# An antibody Fv against a bacterial DUF304 domain-containing protein

Target sequence: MVFMGFQTSHAKIGYSRYEFGKIFQIYSQNVYAGLFRDFSFTEINGQFFISFREEAGKTPLITVEKRRLGPDTNLFVATTPGPKGQPVEIVRSEKIDLFAERLKDEINEMRENKTHSGLRVVS

Starting Fv, numbered sequentially along each chain: VH: QITLKESGPTLVKPTQTLTLTCTFSGFSLSTSGVGVSWIRQPPGKALEWLASINWNDNKFNNPSLKSRLTVTKDTSKNQVVLTMTNMDPVDTATYYCARALELIPGLMYFDIWGQGTLVTVSS VL: DIQMTQSPSSLSTSVGDRVTITCRASQDILPYLAWYQQKPGKAPKLLIYATILLQSGVASRFSGSGSGTDFTFTISSLQPEDVATYFCQQFFDRPLTFGQGTKLEIK

Structure prediction before any mutation:
């Protein structure tokens, strides 16, 4: 099996150019809305995680991971912290475009909830 | 401190071969995700990417110049060498070497540049 | 090859003004765009990579936005030291290509 670029390249990211670009676009489109101000990419035991944070040094609002399910099958998963700090899955898909679309929807909901909370504080 | 410096002839006659050396310090070409690239700028014109060589010895040449360019490295000497054959007056430009960083494998931007060396091709 | 087209080709404005420069790619390049500043007789200096990420040591008045084919570089309040030519560069695919530049001057 000569042609498996991910297996022979020691790829630092584990995401293709297209996959990473699609995920990063979601982050960048929400920076000006004020939801995220920090983006990080972390390797732990050969697994690559992408984190969107409200601020550097804080717990991620969104963590994206790419899981290998089989030789030609990968799964994209997004999680957010639950009430006890446990990861709660909010999106999964084997297709990066569908994953990105669904993650955009989840982030839009988060932004709208933050806006409504701010309105309640103002008396 | 990270530096790069271009050295070689400043005047070349048409048809001759240009050899430029990039000597750098403050980083290693053995570091994952790091490379060195050659970029030129004709007087008053846009920058043109010529060639790159990465930490894993992958080499990339601009296809418009592919048969004219050779890029090599000596990691122990912190040097990258560009060879460009069959020089022509239209190749008159400032030649830069720069540190190339990969956000994802194969996707490069240039964070630290050498001062450049003007190479004039004239009879 | 991916062609990068900048607008305007030159710009003259006053200290304190907001400056906007655009860069259009001939195809979708996702967020893989960088911006460089080049002062006369000097090498380019990286300001922004991946459309929005500010390089270390770069002033916060510089920012980038956009995606796909249309990208914008902004200086929120022009300073005298910002007189330079600005270039965009795509790093979505090889050959890596640059915009033709936008020359920025002060009135």
């Amino acid at each position: 099996m000569v042609f498996m670029g991910f297996q022979t390249s020691h790829a630092k990211i584990g995401y293709s150019r297209y996959e990473f670009g699609k995920i990063f676009q979601i982050y960048s489109q929400n920076v000006y809305a004020g939801l995220f101000r920090d983006f990080s990419f972390t390797e732990i035991n050969g697994q690559f995680f992408i984190s969107f944070r409200e601020e550097a040094g804080k717990t991620p609002l969104i963590t994206v991971e790419k899981r290998r399910l089989g030789p030609d099958t990968n799964l994209f998963v997004a999680t957010t912290p639950g009430p006890k700090g446990q990861p709660v899955e909010i999106v999964r898909s084997e297709k990066i475009d569908l994953f990105a679309e669904r993650l955009k929807d989840e982030i839009n909901e988060m932004r709208e909830n933050k806006t409504h909370s701010g309105l309640r504080v103002v008396s | 401190q990270i530096t790069l410096k271009e050295s070689g002839p400043t005047l070349v006659k048409p048809t001759q071969t240009l050899t430029l050396t990039c000597t750098f310090s403050g980083f290693s070409l053995s570091t994952s995700g790091v490379g060195v690239s050659w970029i030129r700028q004709p007087p008053g014109k846009a920058l043109e990417w010529l060639a790159s060589i990465n930490w894993n010895d992958n080499k990339f040449n601009n296809p418009s110049l592919k048969s004219r360019l050779t890029v090599t490295k000596d990691t122990s000497k912190n040097q990258v060498v560009l060879t460009m054959t069959n020089m022509d007056p239209v190749d008159t430009a400032t030649y830069y070497c720069a540190r190339a960083l990969e956000l994802i494998p194969g996707l490069m931007y240039f964070d630290i540049w050498g001062q450049g060396t003007l190479v004039t091709v004239s009879s | 090859d991916i062609q990068m087209t900048q607008s305007p080709s030159s710009l003259s404005t006053s200290v304190g003004d907001r400056v906007t420069i655009t860069c259009r790619a001939s195809q979708d390049i996702l967020p893989y765009l960088a911006w460089y500043q080049q002062k006369p007789g000097k090498a380019p200096k990286l300001l922004i990579y991946a459309t929005i990420l500010l390089q270390s040591g770069v002033a916060s008045r510089f920012s980038g936005s956009g995606s796909g084919t249309d990208f914008t570089f902004t200086i929120s309040s022009l300073q005298p030291e910002d007189v330079a030519t600005y270039f965009c560069q795509q790093f979505f695919d090889r050959p890596l290509t640059f915009g033709q530049g936008t020359k920025l001057e002060i009135k």

All structures and binding effects here are computational predictions, not experimental measurements.

## 1. Heavy 107

The edit is L to A at heavy position 107, in CDR-H3. Of the two, starting design and mutant, the mutant is predicted to be by far the better binder. Alanine still rests against target R17, but the pose shifts: heavy I104 reaches target Y15, and the heavy G106 backbone gains a hydrogen bond to target R17. The smaller side chain probably lets the loop settle around the arginine. This mutant becomes the parent.

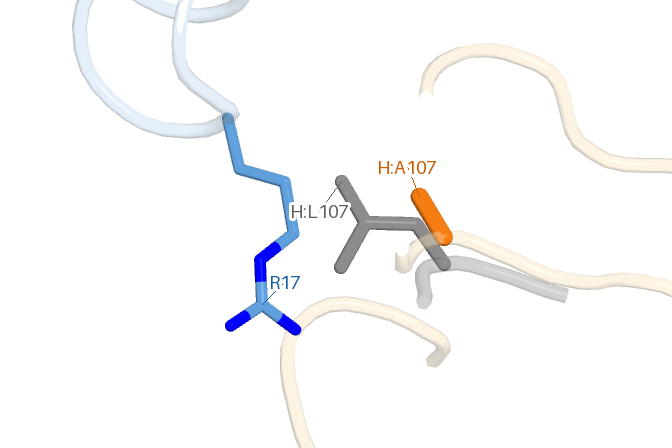
L to A at heavy position 107 beside target R17, with the old side chain gray, the new one orange and the target blue. These views use one predicted model apiece and draw its polar contacts as dashes; the text follows the consensus of the predictions, so the two can differ.

## 2. Heavy 106 and 107, light 32 and 93

The heavy edits are G to S at position 106 and A to V at 107; the light edits are Y to D at 32 and D to G at 93. With these, predicted affinity falls sharply. No reliable pose emerges, so only the parent offers clues. There, light Y32 lies against target R17, F20 and G21, hydrogen-bonding to the backbone of R17 and G21, while light D93 forms a salt bridge with that arginine. Losing either could be costly.

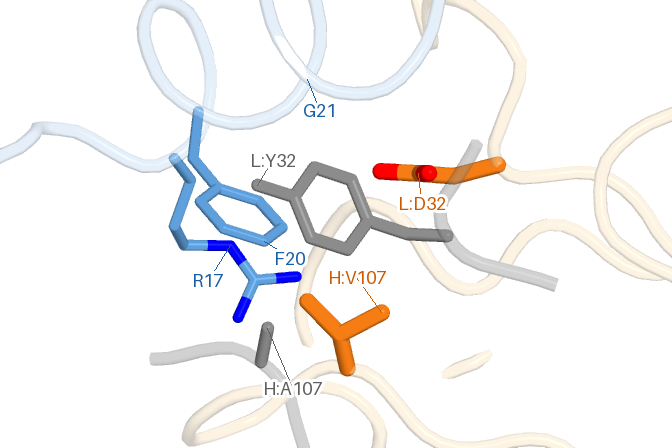
Y to D at light position 32 and A to V at heavy 107, with target R17, F20 and G21.

## 3. Light 92

The edit is F to L at light position 92, in CDR-L3. This mutant is expected to bind far more weakly than the parent. The backbone hydrogen bond to target R17 survives, but the pose moves. Although the heavy P105 backbone gains a bond to that arginine, heavy I104 loses target Y15 and light P31 loses target Q25. The cost therefore seems to arise away from the edited residue.

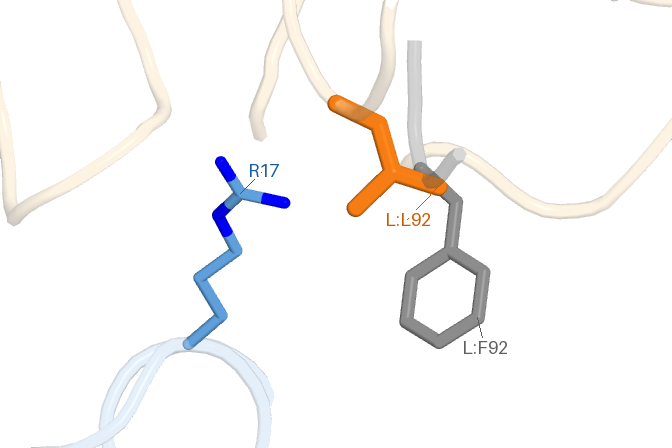
F to L at light position 92, with target R17.

## 4. Heavy 103 and 104, light 32 and 53

The heavy chain takes L to F at position 103 and I to M at 104, the light chain Y to R at 32 and L to I at 53. The parent is much the better predicted binder, and the mutant cannot be placed with confidence. In the parent, heavy L103 touches target F20, heavy I104 meets target Y15, R17, F20 and F41, and light L53 touches target F24. Reshaping that largely hydrophobic fit may hurt, as may putting a positive charge near target R17.

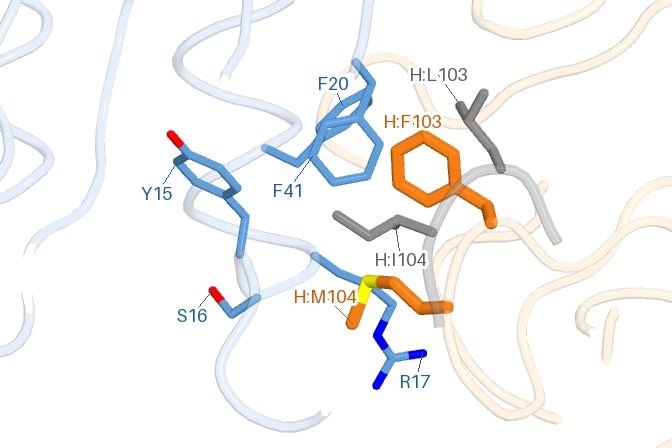
I to M at heavy position 104 and L to F at 103, laid onto the parent's pose, with target Y15, R17, F20 and F41.

## 5. Light 32

The single edit is Y to W at light position 32, in CDR-L1. Computed affinity drops steeply, and no dependable pose remains. Tryptophan is aromatic too, but it is larger and lacks the hydroxyl. I suspect it cannot reproduce tyrosine's close fit and hydrogen bonding against the target helix.

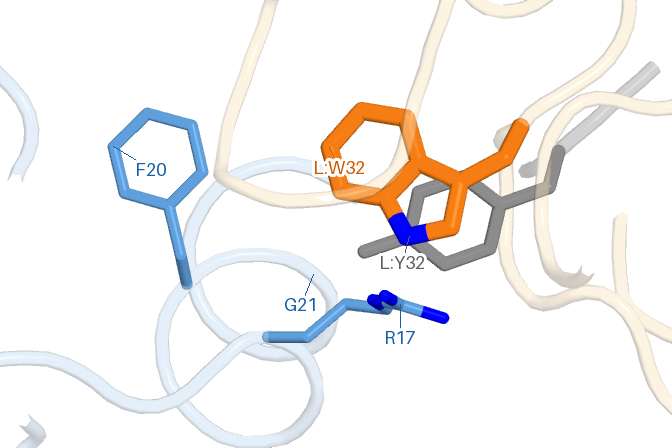
Y to W at light position 32, with target R17, F20 and G21.

## 6. Heavy 56 and 104, light 29 and 32

Here N to S at heavy position 56 and I to L at heavy 104 join I to V at light 29 and Y to F at light 32. Binding is predicted to be far weaker than the parent's, with the pose unresolved. Heavy N56 and light I29 have no consistent target contact in the parent. The missing tyrosine hydroxyl is a natural suspect, though altered branching at heavy 104 could also disturb the packing.

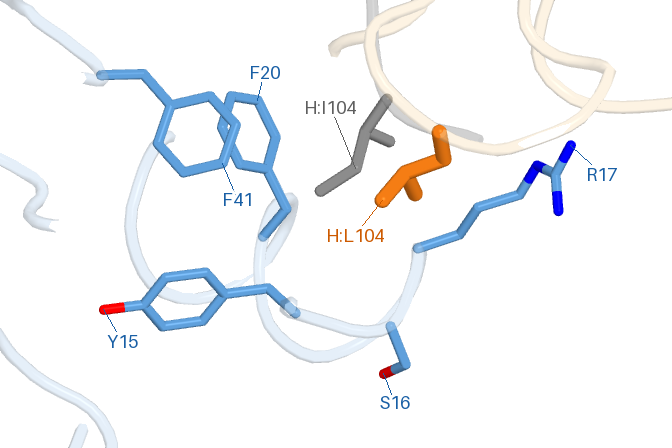
I to L at heavy position 104, with target Y15, R17, F20 and F41.

## 7. Light 31, 52, 53 and 92

The light chain takes P to V at position 31, I to V at 52, L to V at 53 and F to L at 92. Between parent and mutant, the better predicted binder is the mutant.

Light V31 keeps target F24 and Q25 but leaves G21. In CDR-L2, light V52 keeps target Y27 and S28 and trades target F24 and V31 for target Y32, which light S63 in the framework now also touches. Light V53 reaches target F39 as well as F24. Light L92 retains the backbone bond to target R17; this edit was harmful alone, so its effect may depend on context. All four edits carry forward into the new parent.

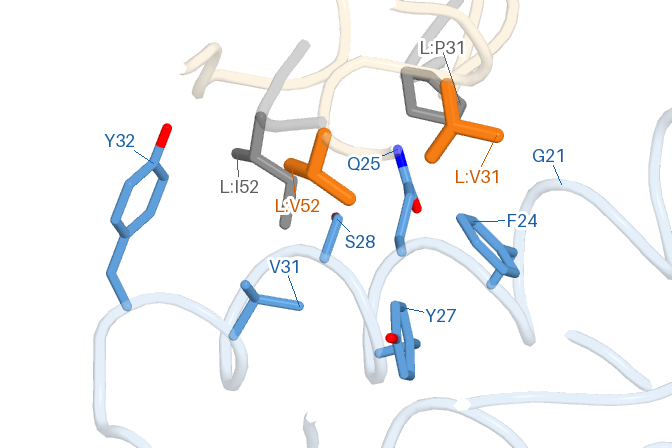
I to V at light position 52 and P to V at 31, with target F24, Q25, Y27, S28 and Y32.

## 8. Heavy 109, light 30, 31 and 32

Y to W at heavy position 109 accompanies three light edits: L to V at 30, V to L at 31 and Y to W at 32. Modelled affinity falls a long way, leaving no convincing pose. Heavy Y109 has no stable target contact in the parent, whereas the light residues line the target helix from R17 to Q25. Tryptophan at light 32, already damaging alone, could be explanation enough.

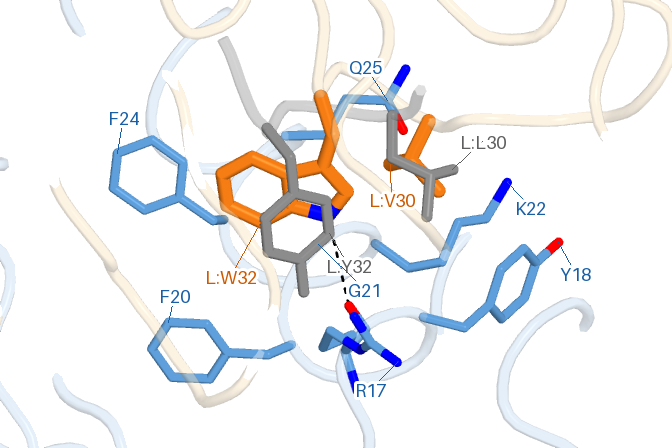
L to V at light position 30 and Y to W at 32, with target R17, Y18, F20 and G21.

## 9. Heavy 106 and 108, light 52 and 53

The heavy edits are G to D at position 106 and M to F at 108; the light edits are V to I at 52 and V to L at 53. The mutant is expected to bind more weakly than the parent. Heavy D106 touches target R17 but loses the backbone hydrogen bond, and forms no salt bridge despite its charge. Heavy F108 makes no lasting contact. Light 52 and 53 resume their earlier contacts, giving up target Y32 and F39, and light S63 also leaves target Y32. Either region could be responsible.

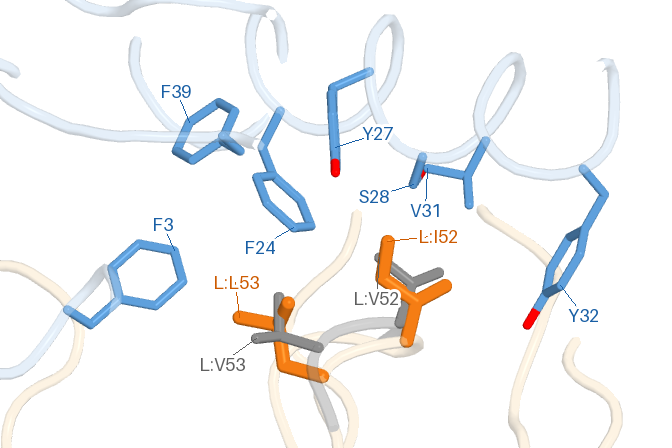
V to I at light position 52 and V to L at 53, with target F24, Y27, S28, V31, Y32 and F39.

## 10. Heavy 32 and 102, light 30 and 49

This mutant combines S to N at heavy position 32, E to D at heavy 102, L to F at light 30 and Y to H at light 49. The predictions favor the parent by a wide margin. Yet light F30 still meets target Y18 and G21, heavy 102 loses only a glancing touch on target H10, and light V52 gains target F24. The other two edited positions have no persistent contact before or after. The contacts do not explain this loss.

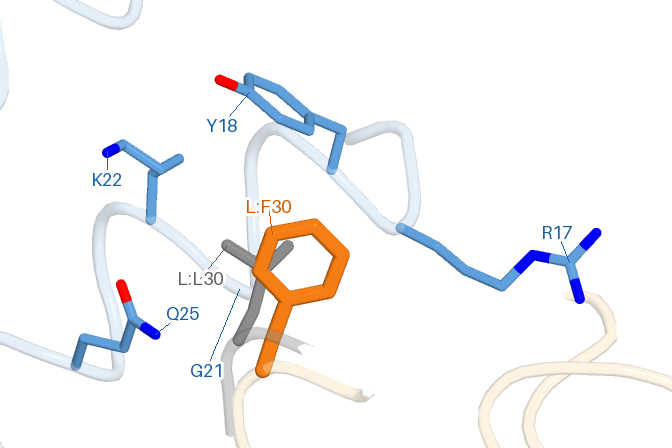
L to F at light position 30, with target Y18, G21 and Q25.

## 11. Heavy 101, 106 and 107, light 52

The heavy chain takes L to W at position 101, G to W at 106 and A to W at 107, with V to S at light 52. Predicted affinity plunges, and the binding mode is uncertain. Heavy L101 does not regularly touch the target, but tryptophans at heavy 106 and 107 plausibly crowd target R17. Serine at light 52 also offers less surface to target Y27 and Y32.

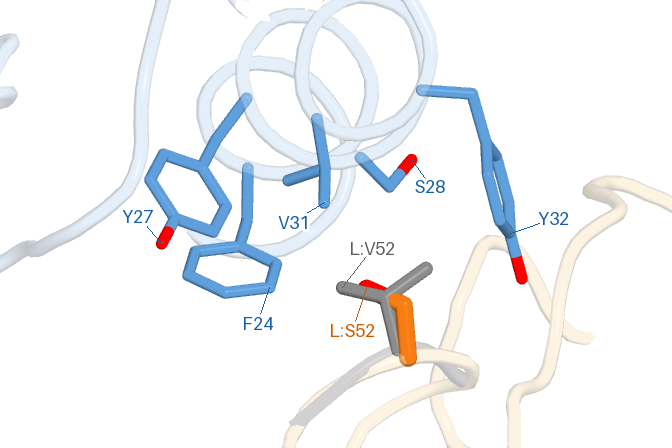
V to S at light position 52, laid onto the parent's pose, with target Y27, S28 and Y32.

## 12. Heavy 31 and 102, light 30 and 93

The edits are T to N at heavy position 31, E to N at heavy 102, L to P at light 30 and D to N at light 93. Much weaker binding than the parent's is expected, and no trustworthy pose is found. The two heavy positions scarcely engage the target in the parent. Likelier causes are the loss of the charge paired with target R17, or proline distorting CDR-L1 beside target Y18.

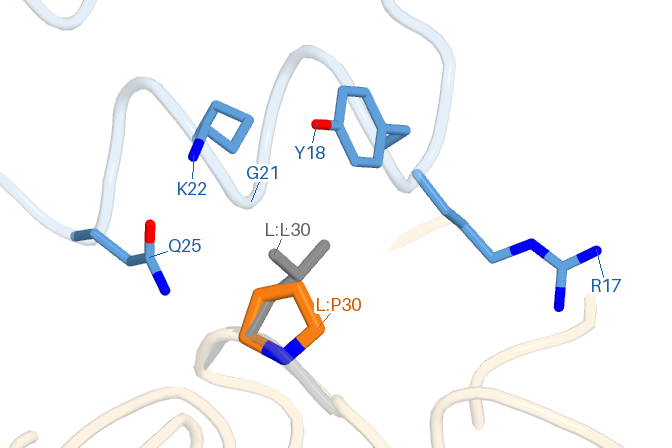
L to P at light position 30, laid onto the parent's pose, with target Y18 and G21.

## 13. Heavy 103 and 106, light 50 and 52

L to M at heavy position 103 and G to W at heavy 106 come with A to R at light 50 and V to S at light 52. Of the two, the parent is computed to bind far better. Without a credible mutant pose, crowding is only my inference: tryptophan replaces the glycine beside target R17, and a long, charged arginine replaces the alanine against target F24.

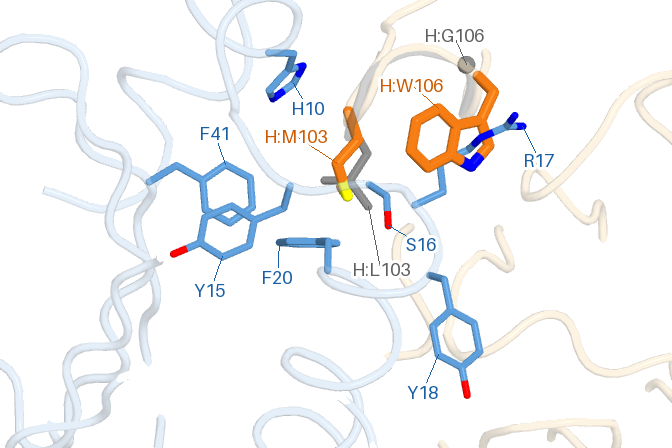
G to W at heavy position 106 and L to M at 103, laid onto the parent's pose, with target Y15, R17 and F20.

## 14. Light 30, 49, 92 and 93

The light chain takes L to I at position 30, Y to I at 49, L to R at 92 and D to F at 93. Together they lower predicted affinity severely, and the complex has no well-defined arrangement. The CDR-L3 edits remove the acidic partner of target R17 and put a like charge next door. Repulsion is plausible, though the other edits may contribute.

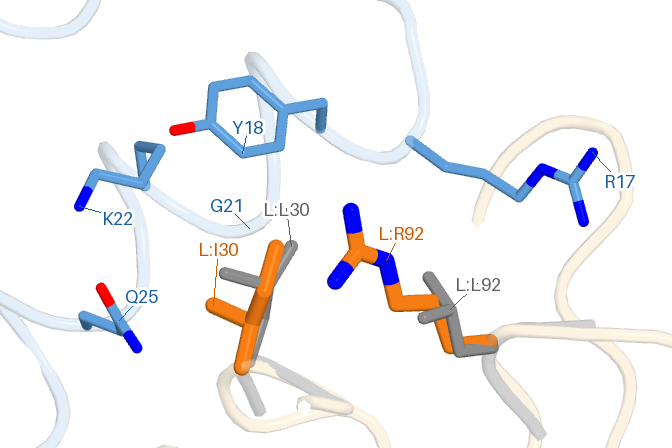
L to I at light position 30 and L to R at 92, laid onto the parent's pose, with target R17, Y18 and G21.

## 15. Heavy 105

The edit is P to W at heavy position 105, in CDR-H3. The mutant is predicted to bind less well than the parent. Proline sits against target H10; tryptophan instead meets target I13 and adds a backbone hydrogen bond to target R17. Those contacts do not account for the decline, but proline's rigidity may help hold the loop's shape.

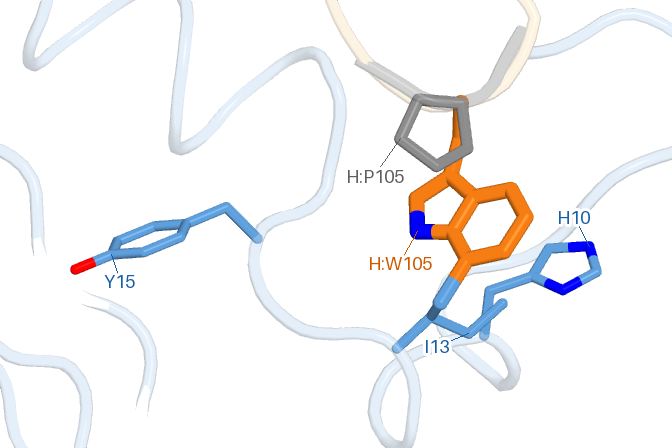
P to W at heavy position 105, with the parent laid onto the new pose, beside target H10, I13 and Y15.

## 16. Light 31

The edit is V to P at light position 31, restoring the starting residue. Modelled affinity slips. Proline keeps target F24 but exchanges Q25 for G21. Farther away, light V53 loses target F24 and F39, and light G64 loses its backbone hydrogen bond to target Y32. This reversion isolates a benefit of valine in this background, perhaps through how it seats the light chain.

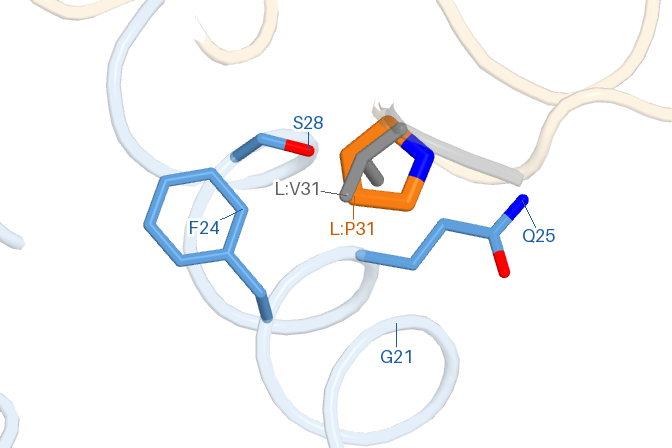
V to P at light position 31, with target G21, F24, Q25 and S28.

## What the predictions favor

The best design is mutant 7, predicted to bind far better than the start, with moderate confidence in its modelled interface. It carries heavy A107 and light V31, V52, V53 and L92.

Final sequence: VH: QITLKESGPTLVKPTQTLTLTCTFSGFSLSTSGVGVSWIRQPPGKALEWLASINWNDNKFNNPSLKSRLTVTKDTSKNQVVLTMTNMDPVDTATYYCARALELIPGAMYFDIWGQGTLVTVSS VL: DIQMTQSPSSLSTSVGDRVTITCRASQDILVYLAWYQQKPGKAPKLLIYATVVLQSGVASRFSGSGSGTDFTFTISSLQPEDVATYFCQQFLDRPLTFGQGTKLEIK

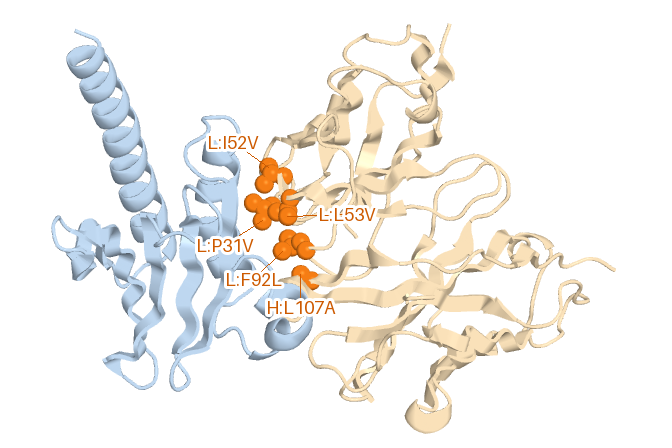
The whole final complex, with the target pale blue, the binder pale orange and side chains that differ from the start as orange spheres.

The predictions favor a binder that closely surrounds target R17, with small residues at heavy 106 and 107, backbone hydrogen bonds from heavy 106 and light 92, and an acidic side chain at light 93. Alongside, they favor tyrosine at light 32 to bond to the target's helical backbone, aliphatic side chains at heavy 103 and 104 against target F20, and proline at heavy 105.

Farther along the target helix, they favor modest hydrophobic residues: leucine at light 30, alanine at light 50 and valines at light 31, 52 and 53. Single edits support heavy A107, heavy P105, light Y32 and light V31; the other preferences rest on contacts and combined edits, and light L92 has no demonstrated benefit of its own.

The things to avoid, as far as these predictions go, are bulk at heavy 105 to 107, replacing light Y32, and removing the negative charge or adding a positive one beside target R17.